Engineer: What surface does this minibinder cover on its target, an Acinetobacter winged helix-turn-helix domain-containing protein?

Target: MDHSHIAAFQRFIAVIKAVANLPVATVKEVRNSAIPNLSCRQVQIYLKNLVETGYLRAVGNGSSEYRYYLTEQSKQLFNVTGEQS

Starting binder: MSKEEEFEEALKAIADLMIASPKYDEFIEEMAKKLGLLERKEEIKKKGARAFTELFMRLHLLTGGSIEDLRKNKEEYAEVFIENFIDLMEDELQ

A model of the two together, with the target as the first chain:
Amino acid sequence: MDHSHIAAFQRFIAVIKAVANLPVATVKEVRNSAIPNLSCRQVQIYLKNLVETGYLRAVGNGSSEYRYYLTEQSKQLFNVTGEQS
Amino acid sequence: MSKEEEFEEALKAIADLMIASPKYDEFIEEMAKKLGLLERKEEIKKKGARAFTELFMRLHLLTGGSIEDLRKNKEEYAEVFIENFIDLMEDELQ
């Protein structure tokens, strides 16, 4: 099993978790919460991949920092276990 | 076999391994007890295993992993998935 592959896998999970729990999920906030040892540019790649695959959505107007949110697909993952309070 | 069918077969195999794990079972039981849902433990266990195995398999593909690697190492991947599920869900319980 490839350890570099597993590390990237775990970074994707950390990013999803951060977006789920942050009041405002910008690149800087996600970096600081999930993977502070990577640059914001590197974190942006993770966020972009998650947007492209439908797990996150990005909101912005090009002149302000994008904010990231879970899509309905992602929110439903937490509902499957009955964790919604 | 189509790629969708290969994905589904791997998903079922790994989810079944997750369901069979004592570590996963113990965590689901503790979570169900805390939430007052112990009568629904088996439903939660099965739904959680399938949903989170699918998520984790899709992330595996995003990182450049293959379905063949999942099939060859399904026991190891199930353990990785269980550990990451527990880590993710512990924060939601706090």

Analyst: A mostly helical face, with hydrophobic side chains bordered by polar ones. All structures and outcomes here are computed predictions about the interface, not measurements.

Engineer: Is binding up, down or flat after F56W, L59Y and F85S?

Analyst: Far down, by prediction. Binder F56 and L59 originally meet target F9 and its neighbours, and binder F85 meets target T81. The variant has no reliable placement. Larger rings may crowd the interface, but no edit is isolated.

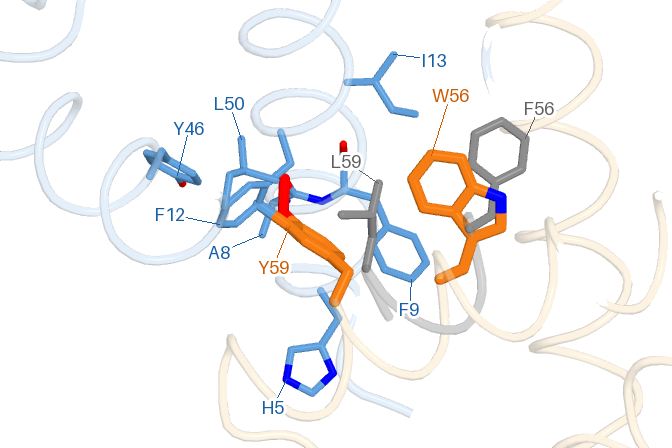
L59Y and F56W near target F9, F12 and I13, with old side chains gray, new ones orange and target residues blue. The close-ups each come from a single predicted structure, whose polar contacts are dashed; the text follows the consensus of the predictions, so the two can differ.

Engineer: How does A51D affect the favourability of binding?

Analyst: It is predicted to rise, making this the current lead. Alanine only grazes target L77 and V80, whereas the longer aspartate rests against L77. Binder F52 also gains target F78, suggesting a closer fit.

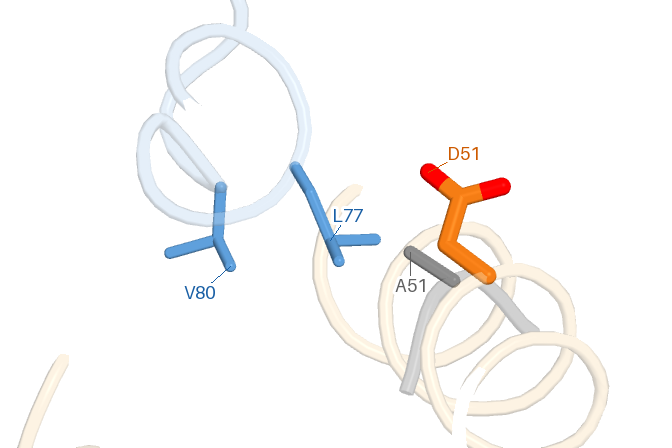
A51D beside target L77 and V80.

Engineer: Is adding T63Q, E76D and E92R an upgrade?

Analyst: Yes, a predicted upgrade, and all three carry forward. Binder Q63 keeps the backbone hydrogen bond to target H5 but loses threonine's side-chain bond. Binder positions 76 and 92 still touch target M1 and F78 respectively, while binder L59 gains target N49 and L50. This step alone cannot apportion credit.

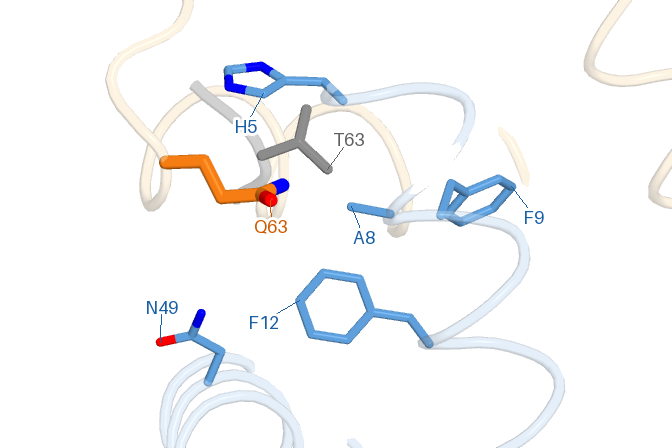
T63Q among target H5, F12 and N49.

Engineer: Which way does binding go with L55I?

Analyst: Down, in the model. Isoleucine retains target F9 and Y55 and adds L77, but binder F52 loses target I13 and binder R92 loses target F78. Branching nearer the backbone may shift how helix 3 sits.

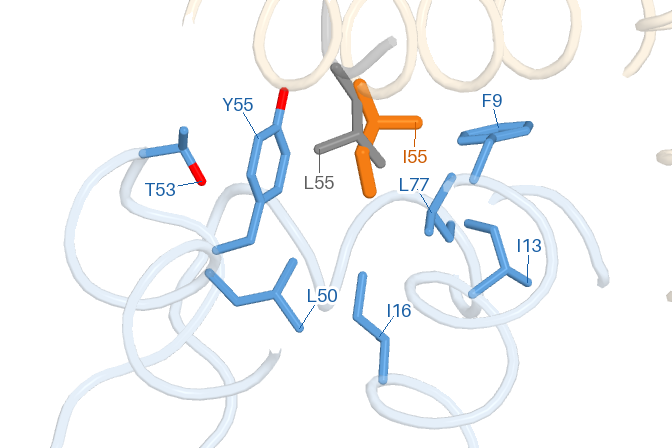
L55I beside target F9, Y55 and L77.

Engineer: What does reverting with R92E do to favourability?

Analyst: Predicted favourability drops sharply. Both side chains reach from helix 4 to target F78, so charge may be the difference, with glutamate poorly suited beside the binder's acidic D91. This isolates R92 as valuable in the current lead.

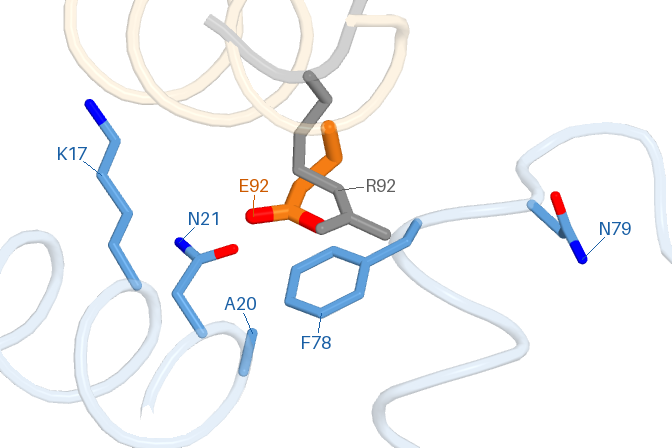
R92E near target K17, N21 and F78.

Engineer: Do F56T, R58Q and L62H improve on the current lead?

Analyst: No, they are a large predicted downgrade. Binder H62 adds hydrogen bonds to target N49 and E52, which leucine simply touched. However, binder T56 loses target H5 and I6, and binder Q58 only brushes target T53. The new bonds apparently cannot offset lost packing.

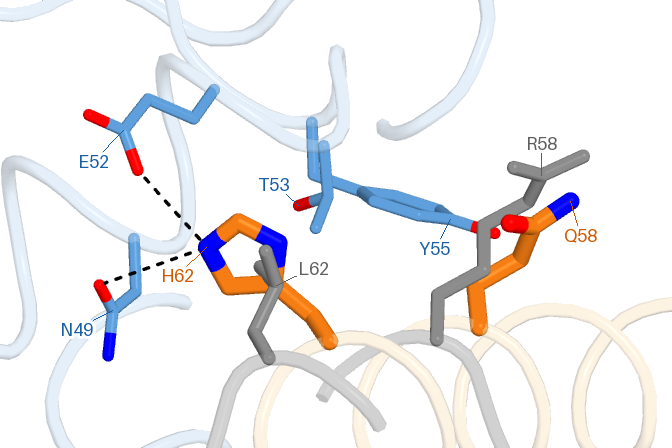
L62H and R58Q along target N49, E52 and T53.

Engineer: Up, down or flat for M31I, F52L and G64N?

Analyst: Predicted binding is far down. Binder F52 spans target F9, I13 and L77, while leucine scarcely reaches L77. Binder I31 loses target V80, and loop position 64 stays peripheral. Losing the ring is a plausible cause, though not separable from the other edits.

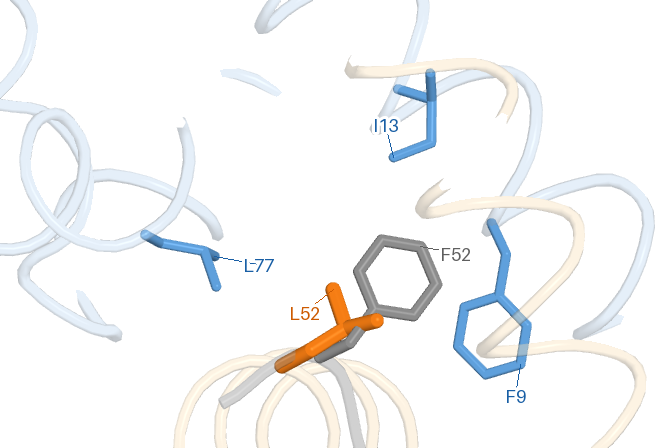
F52L facing target F9, I13 and L77.

Engineer: How does favourability respond to D91Q?

Analyst: It is computed to fall steeply. Glutamine still lies against target K17 but, being neutral, loses aspartate's salt bridge. That suggests the charge pairing matters more than the contact.

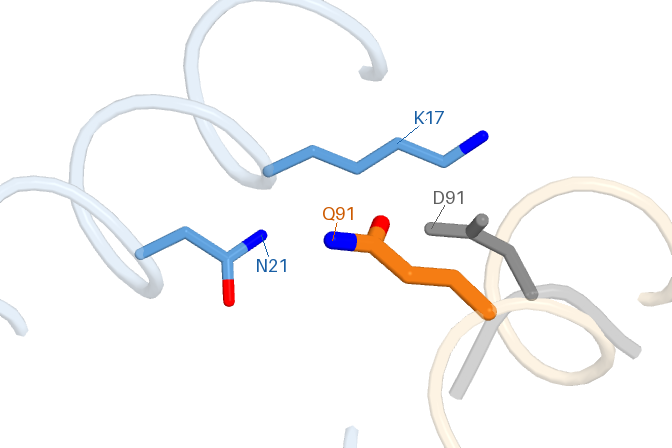
D91Q beside target K17 and N21.

Engineer: Is R92F an upgrade?

Analyst: No, a predicted sideways move, so arginine stays. Phenylalanine keeps target F78 and adds A20. Binder position 92 therefore seems not to need a positive charge, although it fares badly with a negative one.

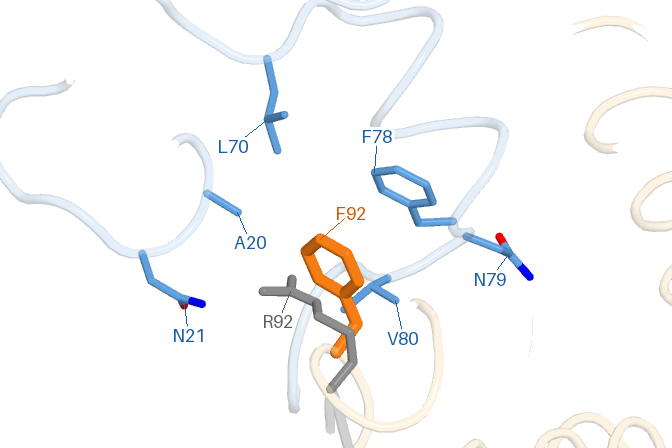
R92F near target A20 and F78.

Engineer: Where does binding go with L59A, Q63R and R92A?

Analyst: Far down in the prediction, with no dependable bound arrangement. In the current lead, binder L59 nestles among target F12, N49, L50 and T53. Alanine could leave a hollow there, but the other edits also replace side chains that meet target H5 and F78.

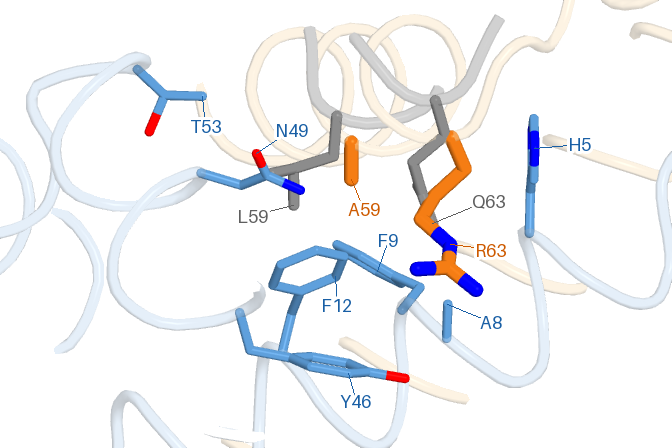
L59A and Q63R overlaid on the current lead's pose, near target H5, F12 and N49.

Engineer: How do L59K, Q63E and Y77S affect favourability?

Analyst: It is expected to fall greatly, and again the binder's placement is uncertain. Lysine may bury a charge where leucine fitted, glutamate adds another near target F12, and serine removes the ring that meets target M1 and I6. Any of these could contribute.

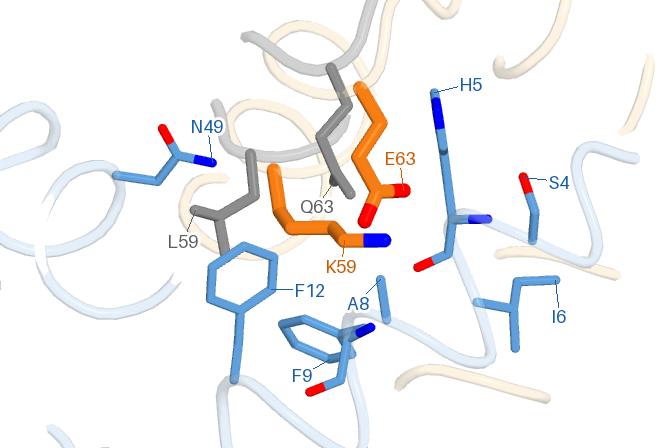
L59K and Q63E overlaid on the current lead's pose, near target H5, F9 and F12.

Engineer: Are R58M, Q63R and N84A an upgrade?

Analyst: No, a large modelled downgrade. Binder M58 keeps target T53 and binder A84 gains target I13. Binder R63, however, loses the backbone hydrogen bond to target H5, and binder F52 parts from target I13. Helix 3 may be seated less well.

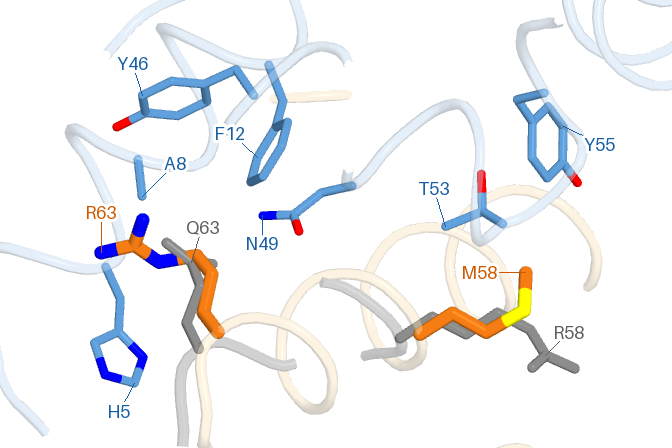
Q63R and R58M near target H5, F12 and T53.

Engineer: Up, down or flat after D51V, L55M and R92E?

Analyst: Far down, as computed. Binder V51 sits closer to target Q76 and L77, and binder M55 trades target F9 for I16 and L77. Since R92E alone is strongly unfavourable, the other two cannot be judged here.

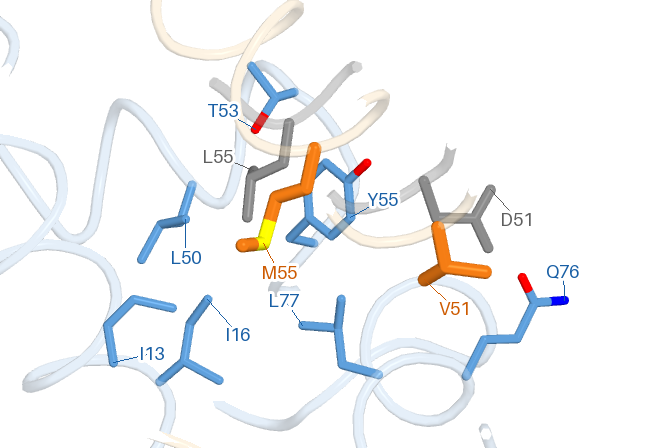
L55M and D51V near target I16, Y55, Q76 and L77.

Engineer: What happens to favourability with V80L and L88F?

Analyst: The prediction is a decline. Binder L80 adds target F9, while binder F88 exchanges target I13 for L77. Binder F52 also loses target I13, so the extra bulk may displace existing packing.

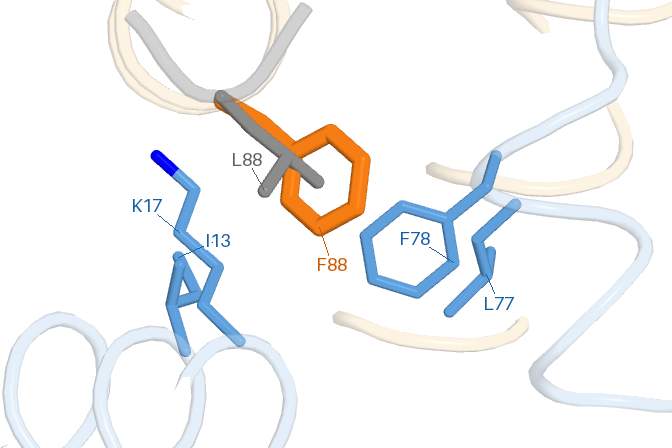
L88F among target I13, K17, L77 and F78.

Engineer: Is F56M with D76E an upgrade?

Analyst: Yes, predicted binding improves, and both edits are kept. Methionine retains target F9 but gives up H5 and I6, and binder E76 still meets target M1. Binder Q63 gains a hydrogen bond to target N49, while binder H60 loses one to target H5. A flexible side chain may let the helix settle, but the contacts do not clearly explain the gain or single out either edit.

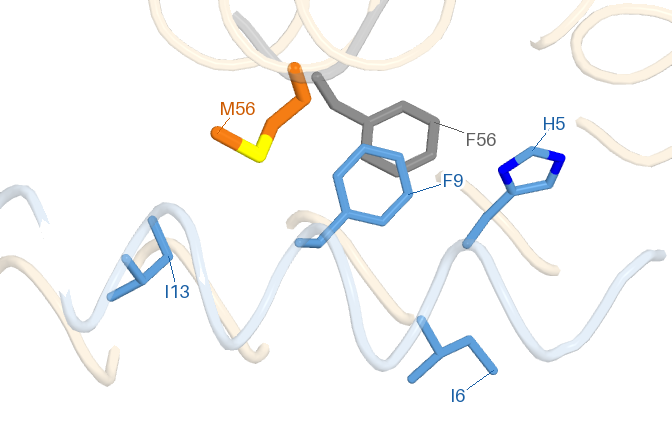
F56M near target H5, I6 and F9.

Engineer: Which way does binding move with M89I and R92F?

Analyst: It is predicted to stay about flat, so neither is kept. Binder I89 swaps target L77 for V80. Binder F92 gives up a hydrogen bond to target N21 and gains nonpolar contact with target A20 and L70. The trades appear to balance.

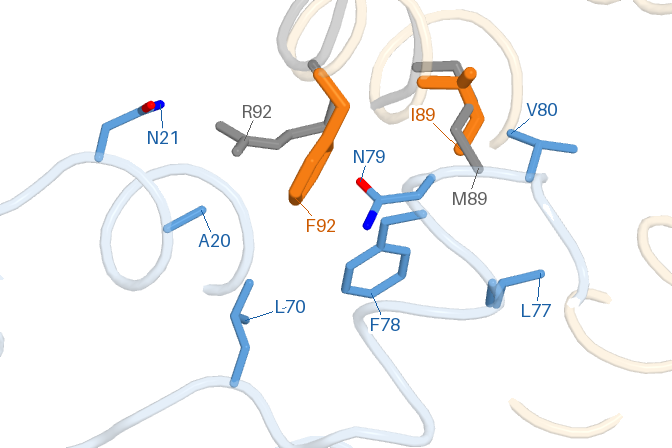
R92F and M89I near target A20, N21, F78 and V80.

Engineer: Which design is best overall?

Analyst: The one carrying A51D, F56M, T63Q and E92R, with position 76 back at glutamate. Its predicted binding is far better than the start's, and its interface is modelled with confidence.

Final binder: MSKEEEFEEALKAIADLMIASPKYDEFIEEMAKKLGLLERKEEIKKKGARDFTELMMRLHLLQGGSIEDLRKNKEEYAEVFIENFIDLMEDRLQ

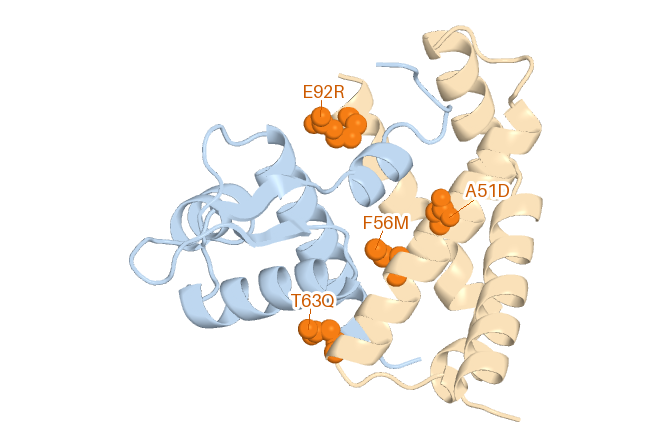
The final complex, with the target pale blue, the binder pale orange and side chains that differ from the start as orange spheres.

Engineer: What does this target want from a binder?

Analyst: The predictions favour hydrophobic side chains on binder helices 3 and 4 covering target F9, F12, I13, L77 and F78. On the binder, that means an aromatic at 52, leucines at 55, 59 and 88, and methionine at 56, though only position 55 among these is varied alone. Around that core they favour aspartate at 51, glutamine at 63 near target N49, an acid at 91 near target K17, and arginine or phenylalanine at 92 against target F78.

They disfavour isoleucine at 55, neutral glutamine at 91 and glutamate at 92. Less certainly, because those edits come in groups, they also argue against shrinking binder F52, enlarging L88, placing a charge at 63, or making L59 tiny, aromatic or charged.